# Nanobody variants against a bacterial deoxycytidylate deaminase

A glutamate on one helix of the target, a bacterial deoxycytidylate deaminase, met four side chains of the starting nanobody at once. The site around it included two aspartates, a hydrophobic patch and a valine-rich strand.

Target sequence: MSDKWHDRFLRLAHEVASWSKDRSTQVGAVLIRDDRTPITFAYNGFPRNIDDMVEERHERPTKYQWTSHAEENAICNAARMGASTHGSTLYVTHYPCCGCARKIIQAGISRVVVDGATMDGPFMERWEADIKTSDTMFEEAGVSVVVATHAKTD

Starting binder sequence: EVQLVESGGGVVQPGRSLRLSCAASGFSIRYNSMHWVRQAPGKGLEWIGNIRLFGKTHYNPSLKSLVTISRDDSTNTLYLQMNSLRAEDTAIYYCARATSRIVIGPEALGELDYWGKGTLVTVSS

This is the structural model for those sequences.
Amino acid sequence: MSDKWHDRFLRLAHEVASWSKDRSTQVGAVLIRDDRTPITFAYNGFPRNIDDMVEERHERPTKYQWTSHAEENAICNAARMGASTHGSTLYVTHYPCCGCARKIIQAGISRVVVDGATMDGPFMERWEADIKTSDTMFEEAGVSVVVATHAKTD
Amino acid sequence: EVQLVESGGGVVQPGRSLRLSCAASGFSIRYNSMHWVRQAPGKGLEWIGNIRLFGKTHYNPSLKSLVTISRDDSTNTLYLQMNSLRAEDTAIYYCARATSRIVIGPEALGELDYWGKGTLVTVSS
Repeated sequence: MSDKWHDRFLRLAHEVASWSKDRSTQVGAVLIRDDRTPITFAYNGFPRNIDDMVEERHERPTKYQWTSHAEENAICNAARMGASTHGSTLYVTHYPCCGCARKIIQAGISRVVVDGATMDGPFMERWEADIKTSDTMFEEAGVSVVVATHAKTD
Repeated sequence: EVQLVESGGGVVQPGRSLRLSCAASGFSIRYNSMHWVRQAPGKGLEWIGNIRLFGKTHYNPSLKSLVTISRDDSTNTLYLQMNSLRAEDTAIYYCARATSRIVIGPEALGELDYWGKGTLVTVSS
């Protein structure tokens, strides 16, 4: 019962993730106020008006120069609307890398909720050192991190 | 439902070692901050240490050389290894789960939402 809202917002984050054109990892993010009022959502992809039909821009390692992360897109969406992110919760499908961890901290986001289903596998293996740095930054900054798990219904 | 069950307590001689276990159910200890806390007779609660995501540990500085916290994710079991036991280590030992806040040290005591019943360790001849 205590985690039903985490489940709801993570399902929404996964729906938003499905809109991503990324061919490897589709990431979704949902920003929620402390009273559960939605702020915004975003997915990873090229910035607005950047041509994402150019094939070479999707290939490693070049795609990392073109792609904007779901977390930073959500923070930037809030900035575009003039909406404060201070004290908010970020629901994200995958654990933030250190670049996004810095932005999360500087945006005053107080809690990050990650889907436990994405905590093992190729994404985590590829970015393990980066993600451990993120964890250290969140601990030092006092940002709460929740890894949400879903028990199967029997 | 969340449950925490400590075991491994008993009477031990000074200078010996003892390992306590905490069997957890209803949640995964891998993704949670799990804490050990003790209470000596007539004393307040004393925070021993924790283990959290990625296996990161923190210890009460006064106990750091005497204790090791570990876990086995496959059995969902938390451990406390205590070495060179002294009479002052006589206490009820509790395992507990923290809320989502990352809190270390004595302040963590206010952030523990589920507690086991404890296991008694008596260090005596």

All structures were predicted, and every outcome came from comparing modelled interfaces rather than from measurement. Residues are numbered sequentially along each chain, not by an antibody scheme, and all mutations were in the binder.

Initially, binder R52, K56 and H58 in CDR2 and I102 in CDR3 surrounded that glutamate, target E139. Binder F54 lay against target M124, I131, K132 and D135. Binder Y31 and L53 touched target M119, and binder R30 paired with target D120.

## Round 1: R101→Q

R101→Q in CDR3 was predicted to be favorable for binding. The arginine had only grazed target S144, whereas glutamine rested against target V145 and formed a backbone-to-backbone hydrogen bond with it. Binder Y31 and S100 gained hydrogen bonds to target D120 and S144, respectively. A shorter, neutral side chain may have let the loop settle against the strand. This variant became the running best.

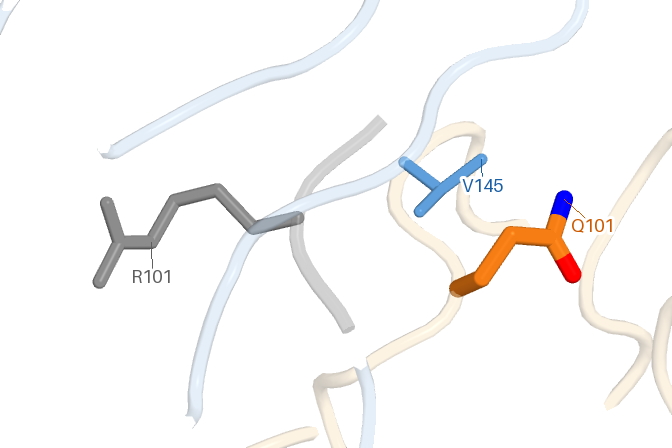
R101→Q beside target V145, with the old side chain in gray (overlaid on the new pose), the new one in orange and the target in blue. Here and below, any dashes link polar atoms that lie close in one sampled model; a bond that most other predictions lack is treated as absent in the text.

## Round 2: R52→I and F54→M

The variant with R52→I and F54→M in CDR2 was expected to bind far less strongly than the running best, and was dropped. R52 had formed salt bridges with target D135 and E139, and F54 had covered the hydrophobic patch. The variant could not be placed reliably, so its contacts were unknown. Loss of the charge, the ring or both could have been responsible.

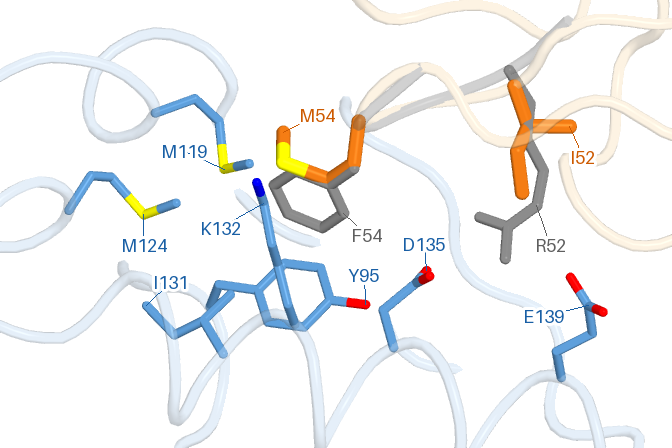
R52→I and F54→M overlaid on the earlier pose, near target M124, I131, D135 and E139.

## Round 3: F54→Y

The modelled interaction between the target and the F54→Y variant suffered greatly. Tyrosine kept contact with target K132 and D135 but lost Y95, M119, M124 and I131. Its hydroxyl was probably costly to bury among these largely nonpolar side chains. The binder retained F54.

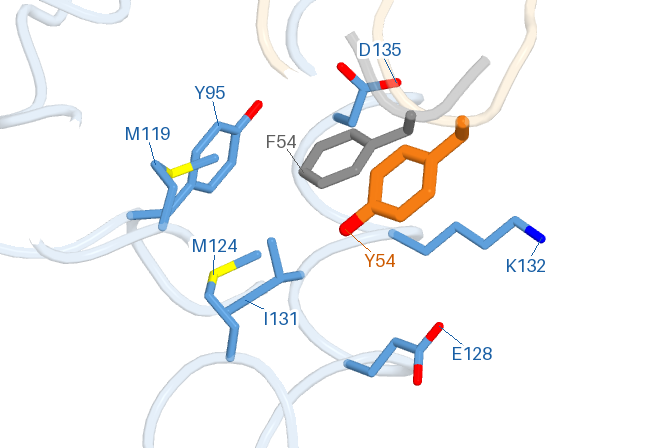
F54→Y among target Y95, M119, M124, I131, K132 and D135.

## Round 4: R30→Y and Q101→Y

The binder was changed by R30→Y in CDR1 and Q101→Y in CDR3. A large predicted impairment of binding followed. Position 30 traded its salt bridge with target D120 for a hydrogen bond to target E128. Y101 lay against target V145 and V147 but lacked the backbone hydrogen bond. The pose also shifted, and binder F54 lost target M119. Neither mutation could be blamed alone, and neither was kept.

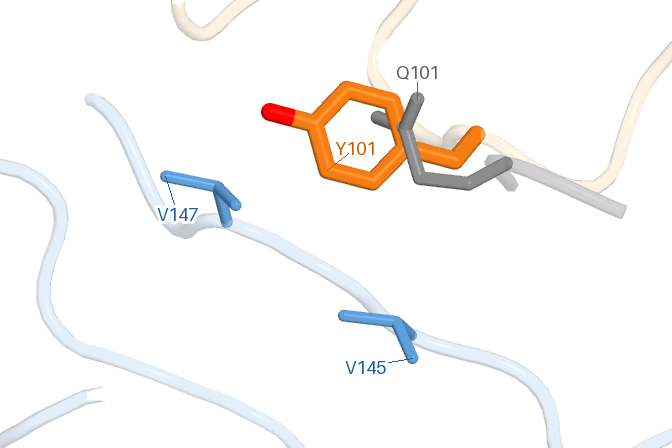
Q101→Y beside target V145 and V147.

## Round 5: Y31→L

Y31→L in CDR1 was computed to favor binding. Tyrosine had touched target M119, V147 and T149 and hydrogen-bonded to D120, while leucine nestled against target G116, M119 and V147. A compact aliphatic group may have fitted this surface better, although binder L53 and F54 lost contact with target V147 and M119, respectively. L31 joined Q101 in the running best.

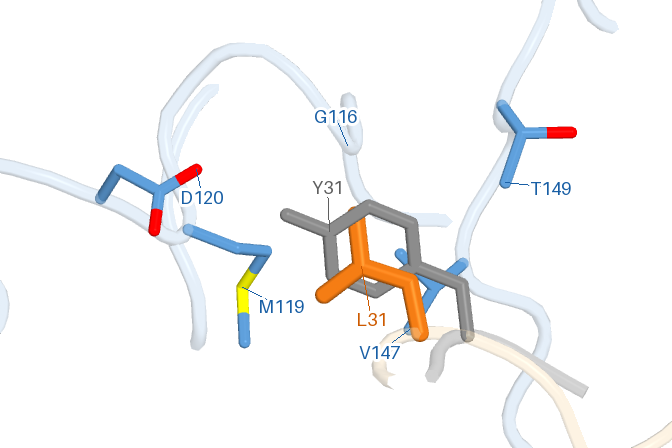
Y31→L with target G116, M119, D120, V147 and T149.

## Round 6: T99→E and I102→T

The variant carrying T99→E and I102→T in CDR3 was predicted to bind more strongly. T99 had scarcely reached target V146. Glutamate leaned on it, hydrogen-bonded to target S2 and H6, and formed a salt bridge with target R111. I102 had lain against target E139 and G142 through S144. Threonine kept the E139 contact and hydrogen-bonded to the backbone of target V143 and V145. Either set of new polar contacts could have helped, and both mutations entered the running best.

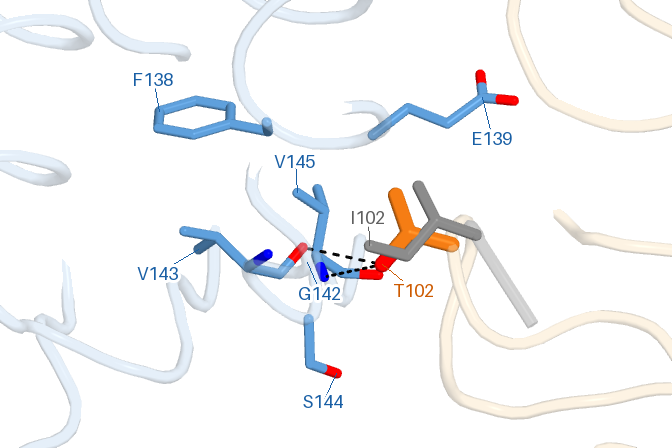
I102→T beside target E139, G142, V143, S144 and V145.

## Round 7: K56→R

The predicted interaction with the target was essentially unaffected by K56→R in CDR2. Like lysine, arginine formed a salt bridge with target D135 and a hydrogen bond with T136. An added bond to the backbone of target K132 brought no evident benefit, suggesting that either cation sufficed. K56 stayed.

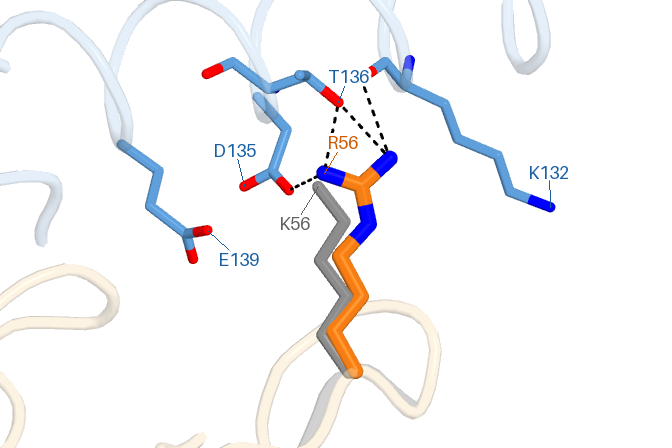
K56→R near target K132, D135, T136 and E139.

## Round 8: G26→D

The binder received G26→D in CDR1, with no net effect on computed binding. Glycine had brushed target A151, K152 and T153, and aspartate found no stable partner, as might be expected at the rim of an interface. The running best was unchanged.

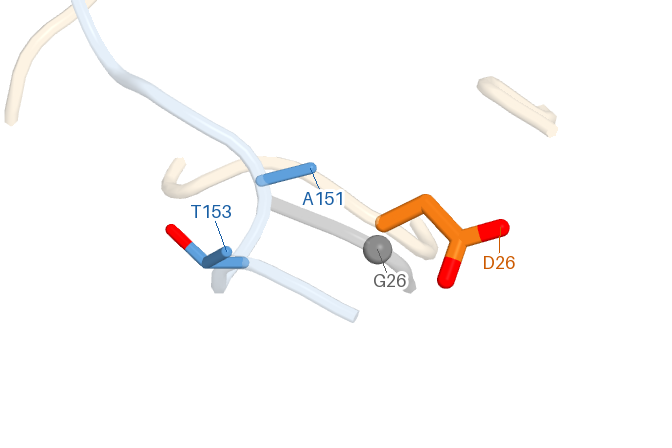
G26→D near target A151 and T153.

## Round 9: H58→D and S100→M

Together, H58→D in CDR2 and S100→M in CDR3 were predicted to be highly unfavorable for binding. Histidine had hydrogen-bonded to target E139, whereas aspartate put a like charge beside it. Methionine touched target S144 but lacked serine's hydrogen bond, and binder E99 lost its links to target H6 and R111. Repulsion and lost polar contacts were both plausible causes. The pair was discarded.

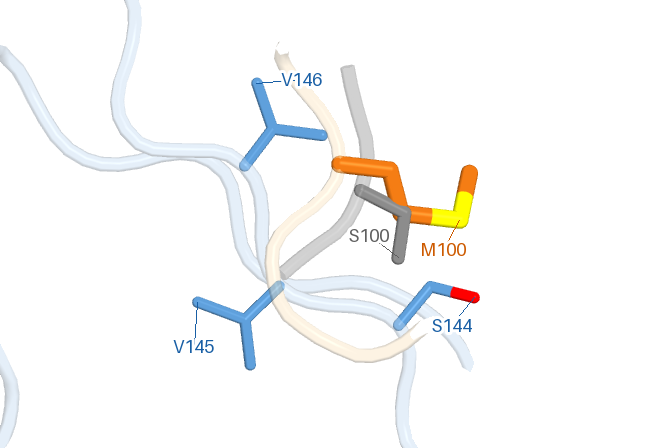
S100→M beside target S144, V145 and V146.

## Round 10: E99→Y

The E99→Y variant was expected to bind less strongly. Tyrosine preserved the hydrogen bond to target H6 and the contact with V146, but gave up both the S2 hydrogen bond and the R111 salt bridge. A carboxylate seemed to suit this polar corner better than a bulky neutral ring, and E99 remained.

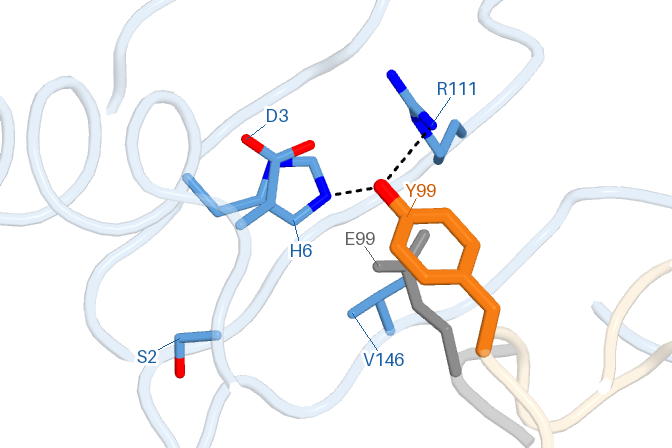
E99→Y among target S2, H6, R111 and V146.

## Round 11: R30→E and L53→Q

With R30→E in CDR1 and L53→Q in CDR2, the modelled interaction suffered severely. The charge reversal removed the salt bridge to target D120 and left E30 without a steady partner. Glutamine still touched target M119, but binder L31 no longer did. The lost ion pair, a polar amide against methionine, or both may have been at fault. Neither mutation was carried forward.

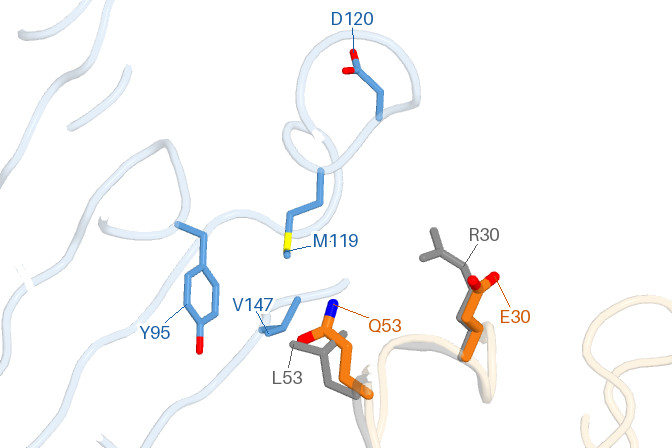
R30→E and L53→Q with target Y95, M119, D120 and V147.

## Round 12: L53→W

The binder was altered by L53→W, and predicted binding was greatly impaired. Leucine had touched only target M119, while tryptophan also reached Y95, M124 and I131. Binder K56, however, lost its bonds to target D135 and T136. The large ring may have crowded the patch used by binder F54 and disturbed CDR2. L53 was retained.

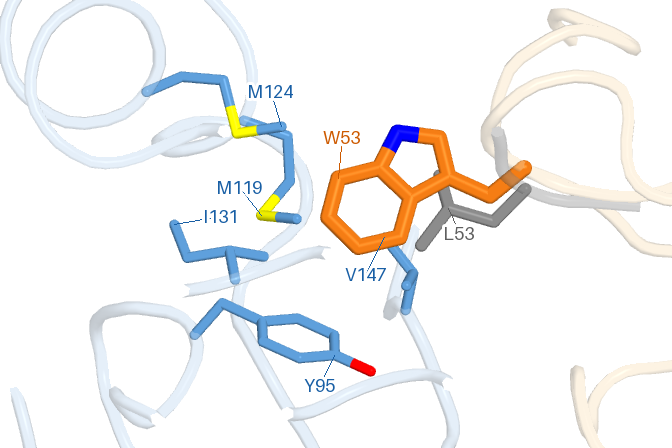
L53→W among target Y95, M119, M124 and I131.

## Round 13: G26→E

G26→E was neutral for predicted binding. Glycine's faint contacts with the target's C-terminal end gave way to a glancing one with target K152. Like aspartate, the longer acid formed no salt bridge, and it was not adopted.

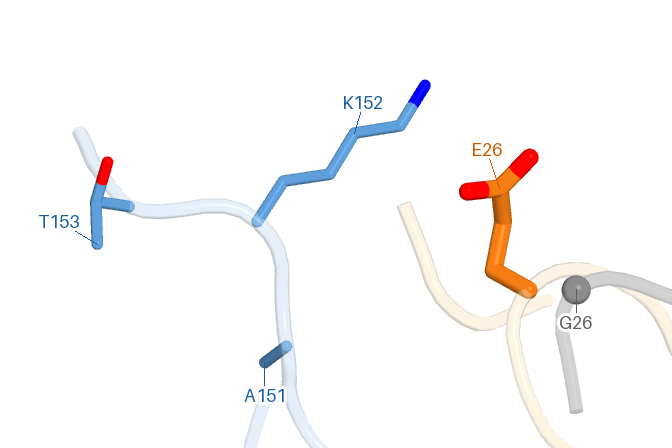
G26→E near target A151, K152 and T153.

## Round 14: T102→N

The T102→N variant was computed to bind about as strongly as the running best, which stood. Asparagine kept the contact with target E139 and the bond to the V143 backbone, but lost V145. Binder E99 also lost its bonds to target H6 and R111. The contacts did not explain this tolerance, which cautioned against attributing round 10 to the salt bridge alone.

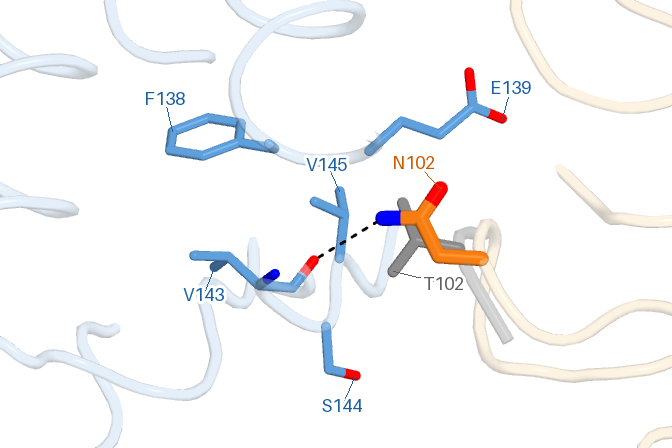
T102→N beside target E139, V143 and V145.

## Round 15: F27→S and T102→N

The modelled interaction was largely unaffected when F27→S in CDR1 accompanied T102→N. Phenylalanine had only skimmed target T153, and serine made no lasting contact, so there was probably little to lose. N102 again held target E139 and V143 without V145. Neither mutation was kept.

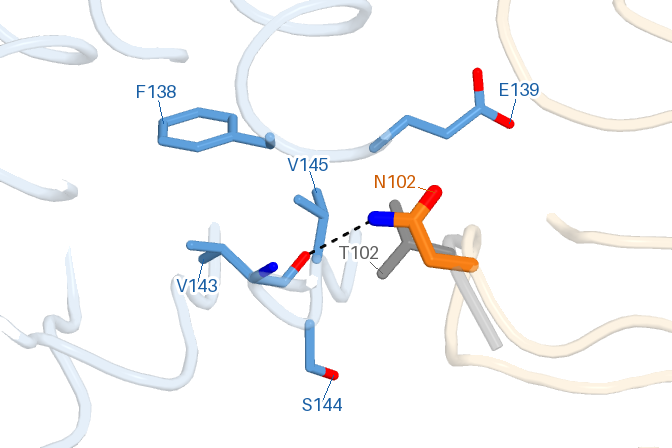
T102→N in the double variant, with target E139, V143 and V145.

## What the predictions favored

The best design overall carried Y31→L, T99→E, R101→Q and I102→T. It ranked far above the start in predicted binding, and its interface was modelled with moderate confidence.

Final binder sequence: EVQLVESGGGVVQPGRSLRLSCAASGFSIRLNSMHWVRQAPGKGLEWIGNIRLFGKTHYNPSLKSLVTISRDDSTNTLYLQMNSLRAEDTAIYYCARAESQTVIGPEALGELDYWGKGTLVTVSS

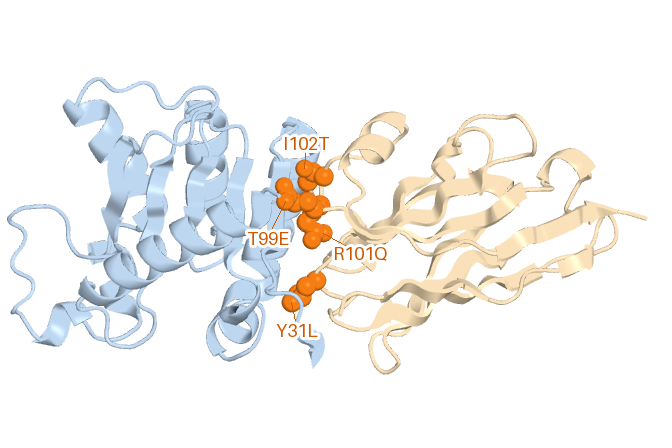
The final complex, with the target in pale blue, the binder in pale orange and the side chains that differ from the start as orange spheres.

Around target M119, M124 and I131, the predictions favored nonpolar binder side chains of fitting size: leucines at 31 and 53 and phenylalanine at 54. Along target V143 to V145, they favored modest polar residues, with binder S100, Q101 and T102 supplying hydrogen bonds, and glutamate was preferred to tyrosine at neighboring position 99. The target's acids were best met by binder cations at 30, 52 and 56 and a hydrogen-bonding histidine at 58, although 30, 52 and 58 were only changed alongside other positions.

Acids at binder position 26, serine at 27, arginine at 56 and asparagine at 102 were tolerated without gain. The predictions argued against a ring hydroxyl at 54 and tryptophan at 53 and, less directly, against acids facing target D120 or E139 and bulky residues that sacrificed hydrogen bonds to the target's strand.